Q: What is the target, and where is the site?

A: It is a Myb-like domain-containing protein from Eurotiales fungi, possibly just one domain of it. The site is mostly helical, with some loop residues. The binder is a nanobody, numbered sequentially along its chain. Structures and binding outcomes alike come from computation, not measurement.

Q: These are the starting sequences.

Target: MAHGRTWTLDQMIYLVVMKLASSYGWKRVAEAFRARFDSPATHKDVESKFNKDLKKSKIHQIVVDWMEAQIIPEDDPDGVCILLDALMMIGEIPLEDRLA

Binder: EVQLVESGGGLVQPGGSLRLSCAASGRTEYIKDAGWFRQAPGKGRELVASIRWSSGNTYYPDSVEGRFTISRDNAKRMVYLQMNSLRAEDTAVYYCAAHARYPDGSRSPYWGQGTQVTVSS

A model of the two together, with the target as the first chain:
């Protein structure tokens, strides 16, 4: 049971980006996540959040669509904002570790 | 609310250069990211470059990497796109975009009117 903390939009976007656009496994994704957000999340926490909630999310679809075909969700203002955040997060991944 | 106005488009020969400018006005203190997009006739909009307003960190797709440079001047509220080694396939209307995040947590994209870049011999 979560005690007073929810996953923010920024955290969810980052988790999707790191899983889809980096070569990192879950332990390294969790390490990056903790450093970025000053979060106590374990690798089990981030893997669980991704598998249970994020794999079928709008965030996931936006990142997949962009990675596969550079699709921009032009008719969805909130989706455009999500994509712009995701692109900046992809750019933060060292080039040798980046899949997008 | 943010207003964006592009300038600097025009006709240029292949191999040439252009510098696009985007002036931001209004509630610009809430801009998180800015970028340039382009749209050729009959196609959807395509990302060209983006920049994190606070840090200056940038992102480029492969198609323009090494040829285009996005930059910003926070004091002047300006975003720039330096385009070098232009090719016919760079012909498009170029749009400045901004992603604002407000204190209440809401997010909004803003678009400029567009400026035409035509690369033709």
């Amino acid at each position: 049971m979560a005690h007073g903390r929810t996953w923010t939009l920024d955290q969810m976007i980052y988790l999707v980006v790191m899983k889809l656009a980096s070569s990192y496994g879950w332990k390294r994704v969790a390490e990056a996540f903790r450093a970025r957000f000053d979060s106590p999340a374990t690798h089990k926490d981030v893997e669980s959040k991704f598998n249970k909630d994020l794999k079928k999310s709008k965030i996931h679809q936006i990142v997949v669509d962009w990675m596969e075909a550079q699709i921009i969700p032009e008719d969805d203002p909130d989706g455009v904002c999500i994509l712009l955040d995701a692109l900046m997060m992809i750019g933060e991944i060292p080039l040798e570790d980046r899949l997008a | 609310e943010v207003q964006l106005v592009e300038s600097g488009g025009g006709l240029v020969q292949p191999g040439g250069s252009l510098r696009l400018s985007c002036a931001a006005s209004g509630r610009t203190e809430y801009i998180k990211d800015a970028g340039w997009f382009r749209q050729a006739p009959g196609k959807g909009r395509e990302l060209v470059a983006s920049i994190r307003w606070s840090s200056g960190n940038t992102y480029y797709p492969d198609s323009v990497e090494g040829r285009f440079t996005i930059s910003r001047d926070n004091a002047k509220r300006m975003v720039y796109l330096q385009m070098n080694s232009l090719r016919a396939e760079d012909t498009a209307v170029y749009y400045c975009a901004a992603h604002a995040r407000y204190p209440d947590g809401s997010r909004s994209p803003y678009w400029g009117q567009g400026t035409q870049v035509t690369v033709s011999s």

In the first mutant, binder asparagine 57 goes to isoleucine and proline 109 to leucine. Asn57 in CDR2 grazes target Met88, while Pro109 in CDR3 rests on target Pro77, Val80 and Cys81. Does predicted affinity improve?

A: Yes, predicted affinity is better, making this the running best. Both positions keep their partners, and binder Pro61 gains target Trp66. Leucine may fill its hydrophobic patch better, though neither substitution is isolated.

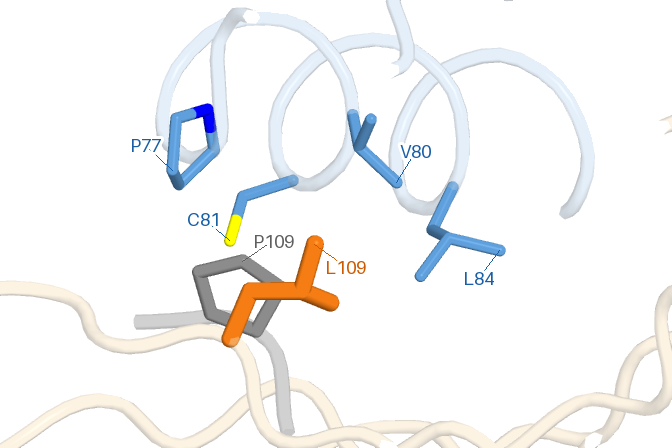
Proline 109 to leucine beside target Pro77, Val80 and Cys81, with the old side chain gray, the new orange and target residues blue. These views use one predicted model apiece and draw its polar contacts as dashes; the text follows the consensus of the predictions, so the two can differ.

Q: Evaluate isoleucine 51 to threonine with tyrosine 59 to aspartate, both in CDR2. Ile51 brushes target Met88; Tyr59 hydrogen-bonds to target Trp66 and lies against it, Leu87 and Ile90.

A: A far worse binder is predicted, with no reliable pose. Charge may suit that hydrophobic patch poorly, or losing Ile51 may unsettle the nanobody's core.

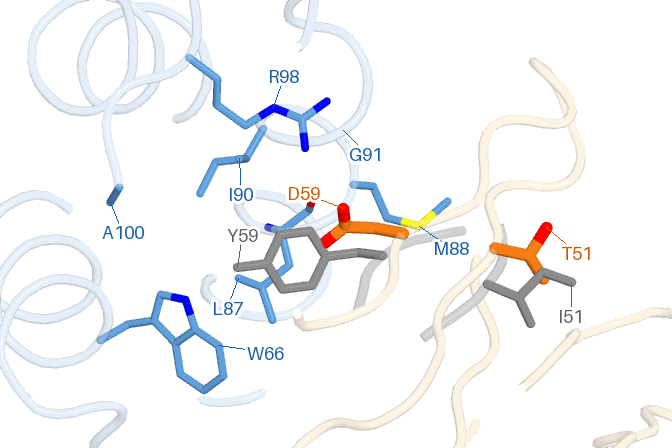
Tyrosine 59 to aspartate and isoleucine 51 to threonine, near target Trp66, Leu87 and Met88.

Q: Suppose histidine 99 goes to proline and leucine 109 back to proline. In CDR3, His99 touches target Cys81, and Leu109 covers target Pro77, Val80 and Cys81. What happens?

A: Predicted binding weakens greatly. Those contacts persist and Pro99 adds target Leu84, but binder Lys32 and Arg52 lose salt bridges to target Asp85, Arg52 pairing with Glu92 instead. The prolines may reshape CDR3.

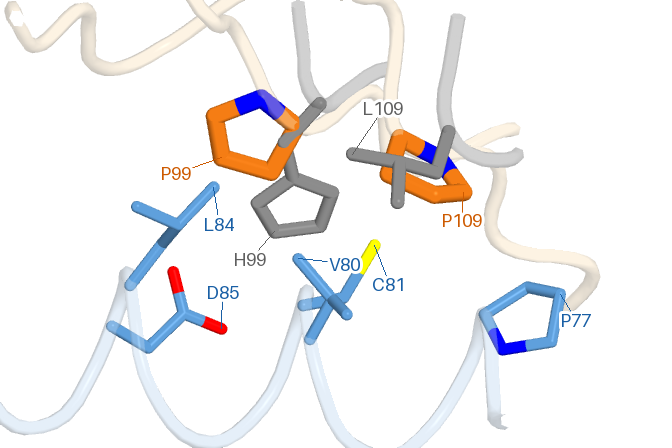
Leucine 109 to proline and histidine 99 to proline, near target Val80, Cys81 and Leu84.

Q: Binder Asp33, in CDR1, sits near the like-charged target Asp85. Is weaker binding predicted for aspartate 33 to proline?

A: Yes, much weaker binding is predicted, and no dependable pose emerges. Relieving the repulsion is apparently insufficient, and the contacts don't explain the loss.

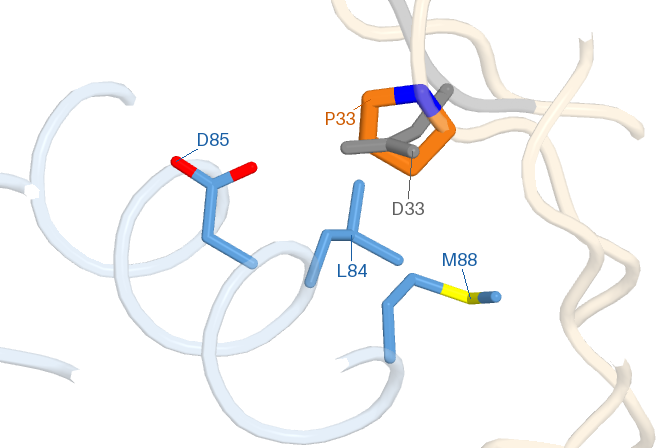
Aspartate 33 to proline, near target Leu84, Asp85 and Met88.

Q: Tell me whether isoleucine 57 to arginine, arginine 101 to tyrosine and serine 108 to alanine improve predicted affinity. Ile57 grazes target Met88; in CDR3, Arg101 forms salt bridges with target Asp10 and Asp85, and Ser108 skims Cys81.

A: No, predicted affinity is about steady, so the running best stands. Arg57 and Ala108 remain marginal, and Tyr101 has no stable partner. Arg101's salt bridges seem dispensable here.

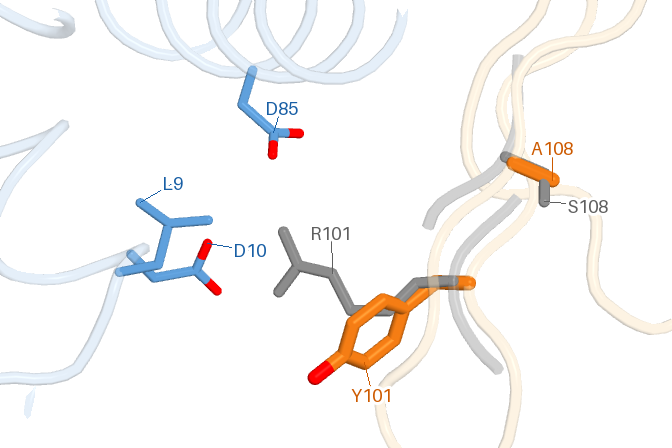
Arginine 101 to tyrosine and serine 108 to alanine, with target Leu9, Asp10 and Asp85.

Q: Do aspartate 33 to leucine and isoleucine 51 to leucine give better computed affinity? The old residues lie near target Asp85 and Met88, respectively.

A: No, computed affinity is far poorer, without a credible pose. Each position has appeared in an earlier large loss, so either could be responsible.

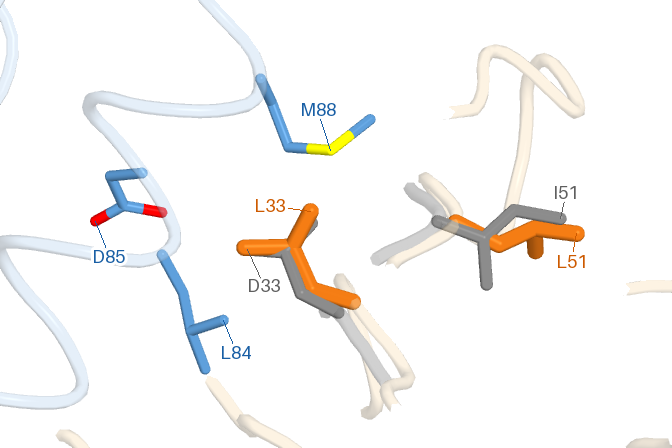
Aspartate 33 to leucine and isoleucine 51 to leucine, near target Leu84, Asp85 and Met88.

Q: Evaluate aspartate 33 to tyrosine, arginine 107 to methionine and serine 108 to tyrosine. Asp33 neighbors target Asp85. CDR3's Arg107 touches target Leu9 and Cys81 and pairs with Asp78, while Ser108 skims Cys81.

A: The prediction is a much worse binder whose placement is uncertain. Two bulky rings replacing small residues might crowd the interface.

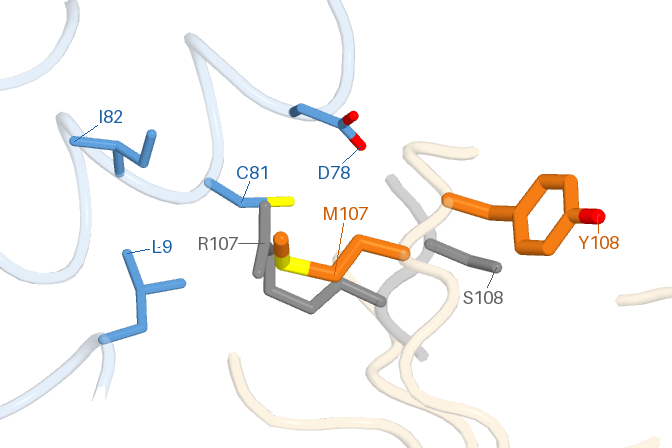
Arginine 107 to methionine and serine 108 to tyrosine, near target Leu9, Asp78 and Cys81.

Q: Suppose we make lysine 32 to serine, aspartate 33 to glutamate and leucine 109 to lysine. CDR1's Lys32 pairs with target Asp10 and Asp85, Asp33 is near Asp85, and Leu109 covers target Pro77, Val80 and Cys81.

A: Binding is expected to weaken sharply, and no convincing pose is found. Lysine's charge on a hydrophobic patch is one plausible cause among the three.

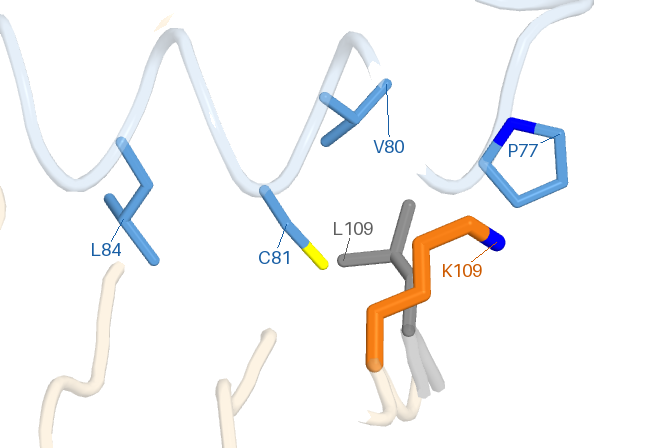
Leucine 109 to lysine, beside target Pro77, Val80 and Cys81.

Q: Is weaker binding expected from isoleucine 57 to asparagine, arginine 107 to tyrosine and leucine 109 to phenylalanine? Ile57 grazes target Met88, Arg107 meets target Leu9, Cys81 and Asp78, and Leu109 covers its usual patch.

A: Yes, far weaker binding is expected. Asn57 stays marginal, Tyr107 keeps Leu9 and Cys81 without the salt bridge, and Phe109 trades target Pro77 for Leu84. The rings may fit this surface poorly.

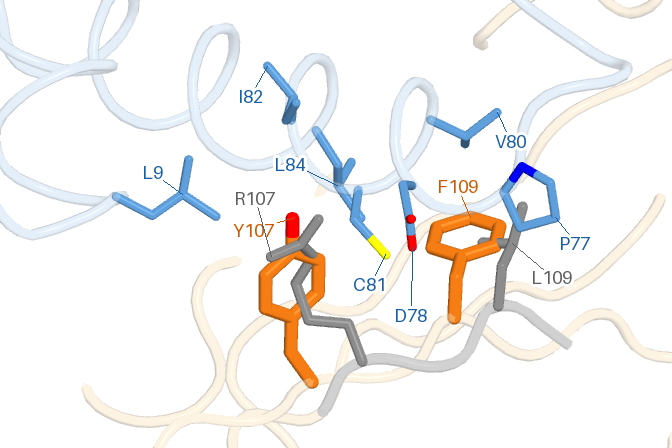
Arginine 107 to tyrosine and leucine 109 to phenylalanine, near target Leu9, Pro77, Cys81 and Leu84.

Q: Tell me whether alanine 34 to valine improves predicted affinity. This CDR1 residue has no stable target contact.

A: Yes, predicted affinity improves, and this becomes the running best. Valine makes no stable contact either, so any benefit is presumably indirect, perhaps firmer packing inside the nanobody.

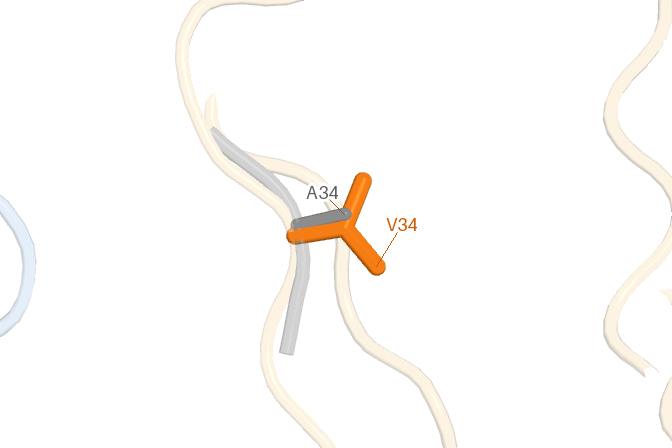
Alanine 34 to valine, with no target residue close enough to draw.

Q: Does leucine 109 to arginine, over target Pro77, Val80 and Cys81, give better modelled affinity?

A: No, modelled affinity is far poorer, with no trustworthy pose. This lone substitution supports the inference that the patch disfavors positive charge.

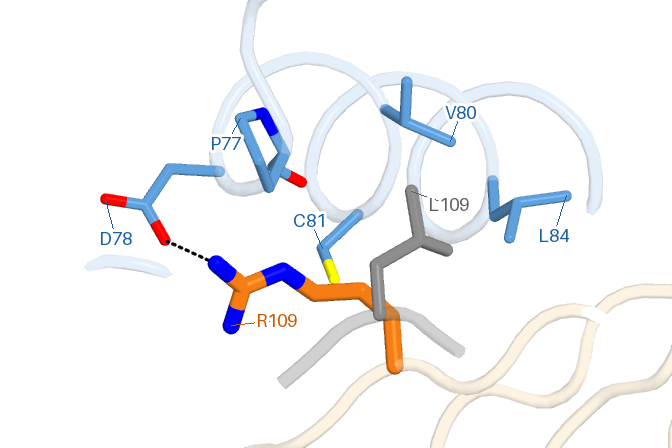
Leucine 109 to arginine, beside target Pro77, Val80 and Cys81.

Q: Evaluate arginine 101 to tyrosine, arginine 107 to tyrosine and leucine 109 to phenylalanine. Arg101 pairs with target Asp10 and Asp85, Arg107 touches target Leu9 and Cys81, and Leu109 covers the same patch.

A: A far worse binder is predicted. Tyr101 loses the salt bridges, Tyr107 keeps its contacts and Phe109 loses target Pro77. Since Tyr101 is tolerated in an earlier mutant, suspicion falls on the recurring pair of rings.

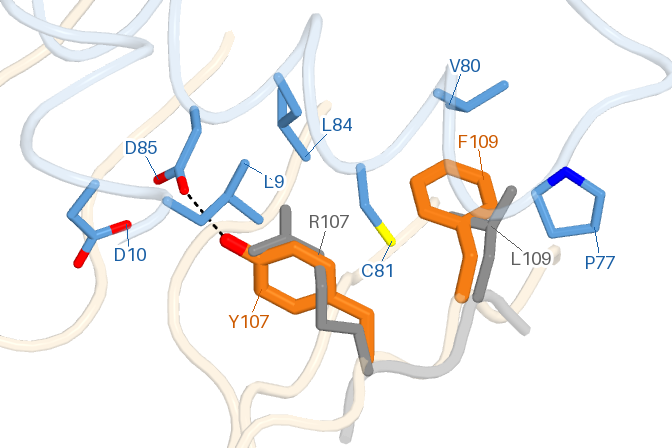
Arginine 107 to tyrosine and leucine 109 to phenylalanine, near target Leu9, Pro77, Val80 and Cys81.

Q: Suppose tyrosine 59 goes to serine and arginine 107 to glutamine. Tyr59 engages target Trp66, Leu87 and Ile90; Arg107 touches target Leu9 and Cys81.

A: Little change in binding is predicted, so neither is kept. Ser59 only brushes target Leu87 and Met88, and Gln107 retains Cys81. New contacts may compensate, including binder Phe37 with target Val80 and binder Ile57 with target Met88.

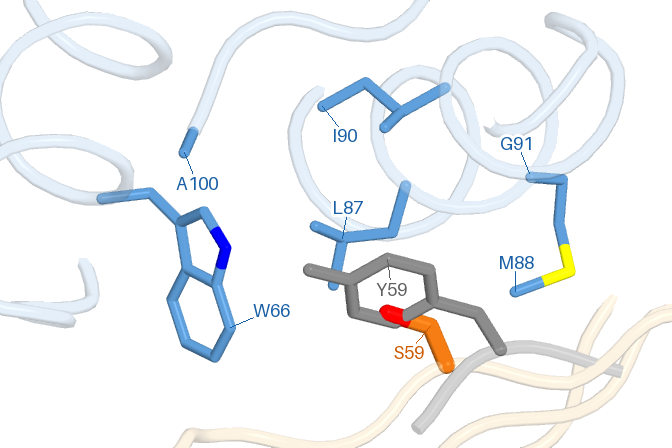
Tyrosine 59 to serine, near target Trp66, Leu87, Met88 and Ile90.

Q: Is weaker binding predicted for aspartate 33 to proline, serine 55 to aspartate and arginine 107 to serine? Asp33 is near target Asp85, CDR2's Ser55 has no stable partner, and Arg107 touches target Leu9 and Cys81.

A: No, better binding is predicted, and all three join the running best. Pro33 nestles against target Leu84 and Met88, while Asp55 and Ser107 make no lasting contact. Binder Lys32 loses its salt bridges, and binder Arg52 switches from target Asp85 to Glu92. Given proline's earlier loss, its effect seems to depend on the accompanying residues, possibly including Val34.

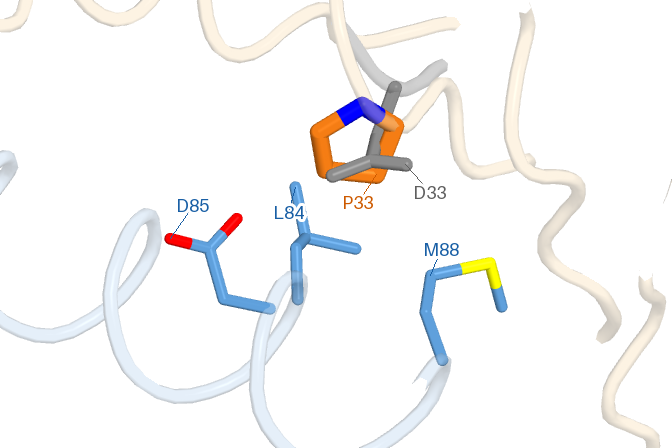
Aspartate 33 to proline, against target Leu84, Asp85 and Met88.

Q: Tell me whether reverting proline 33 to aspartate, where it touches target Leu84 and Met88, improves predicted affinity.

A: No, predicted affinity is about level, and proline stays. Asp33 touches Met88 and faces Asp85 again, while binder Lys32 regains both salt bridges. The earlier gain therefore seems not to require proline.

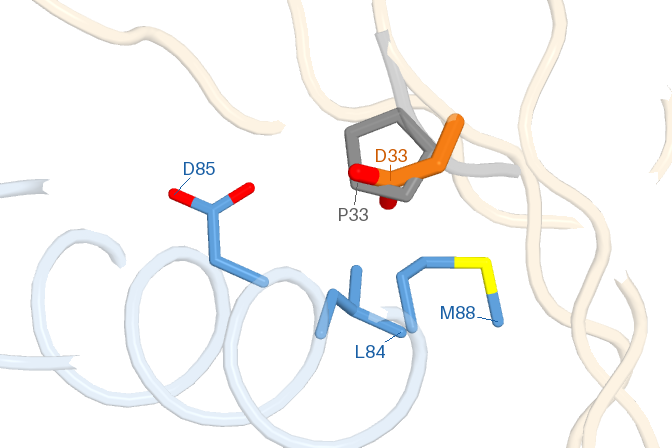
Proline 33 to aspartate, near target Leu84, Asp85 and Met88.

Q: Do proline 33 to aspartate, serine 50 to asparagine and tyrosine 59 to methionine give better predicted affinity? Pro33 touches target Leu84 and Met88, CDR2's Ser50 grazes those and Leu87, and Tyr59 engages target Trp66, Leu87 and Ile90.

A: No, predicted affinity is about equal. Asp33 and Asn50 both touch Met88. Met59 gives up Trp66 but covers Leu87, Met88 and Ile90, which may be an adequate exchange.

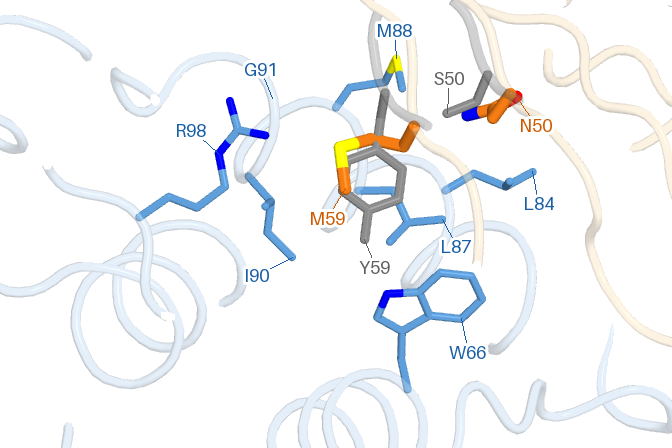
Tyrosine 59 to methionine and serine 50 to asparagine, near target Trp66, Leu87, Met88 and Ile90.

Q: Which design is best overall?

A: The one carrying Pro33, Val34, Asp55, Ile57, Ser107 and Leu109. It is predicted to bind far better than the start, with a confidently modelled interface.

Its sequence: EVQLVESGGGLVQPGGSLRLSCAASGRTEYIKPVGWFRQAPGKGRELVASIRWSDGITYYPDSVEGRFTISRDNAKRMVYLQMNSLRAEDTAVYYCAAHARYPDGSSSLYWGQGTQVTVSS

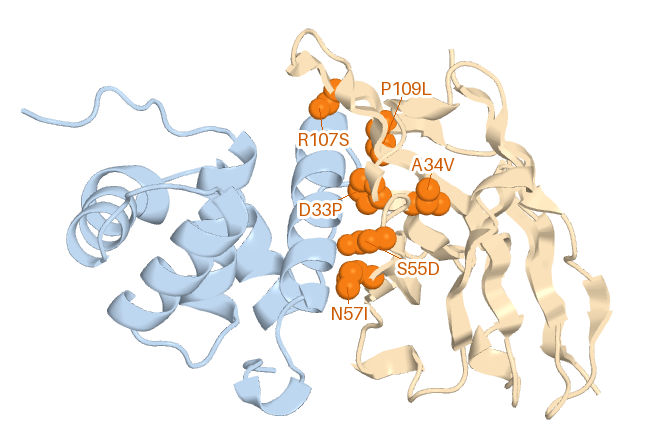
The final complex, target pale blue and binder pale orange, with side chains that differ from the start as orange spheres.

Q: What does this target want from a binder?

A: The predictions favor covering its hydrophobic surface. Binder Leu109 takes target Pro77, Val80 and Cys81; framework Phe37 takes Ile72 and Leu84; and Leu47, Tyr59 and Pro61 gather around target Trp66. Serine and methionine also appear tolerated at binder position 59.

Polar support comes from binder Arg52 with target Glu92, Arg45 with Glu74, His99 with Asp85, and Arg101 with Asp10 and Asp85, though that last arginine seems replaceable.

Within the binder, the predictions favor valine at 34, proline or aspartate at 33 depending on context, and a polar side chain such as serine at 107. They disfavor positive charge at 109 and aromatic rings together at 107 and 109. Replacing Ile51, or introducing Asp59 or Pro99, also looks risky, though each appears only alongside other substitutions.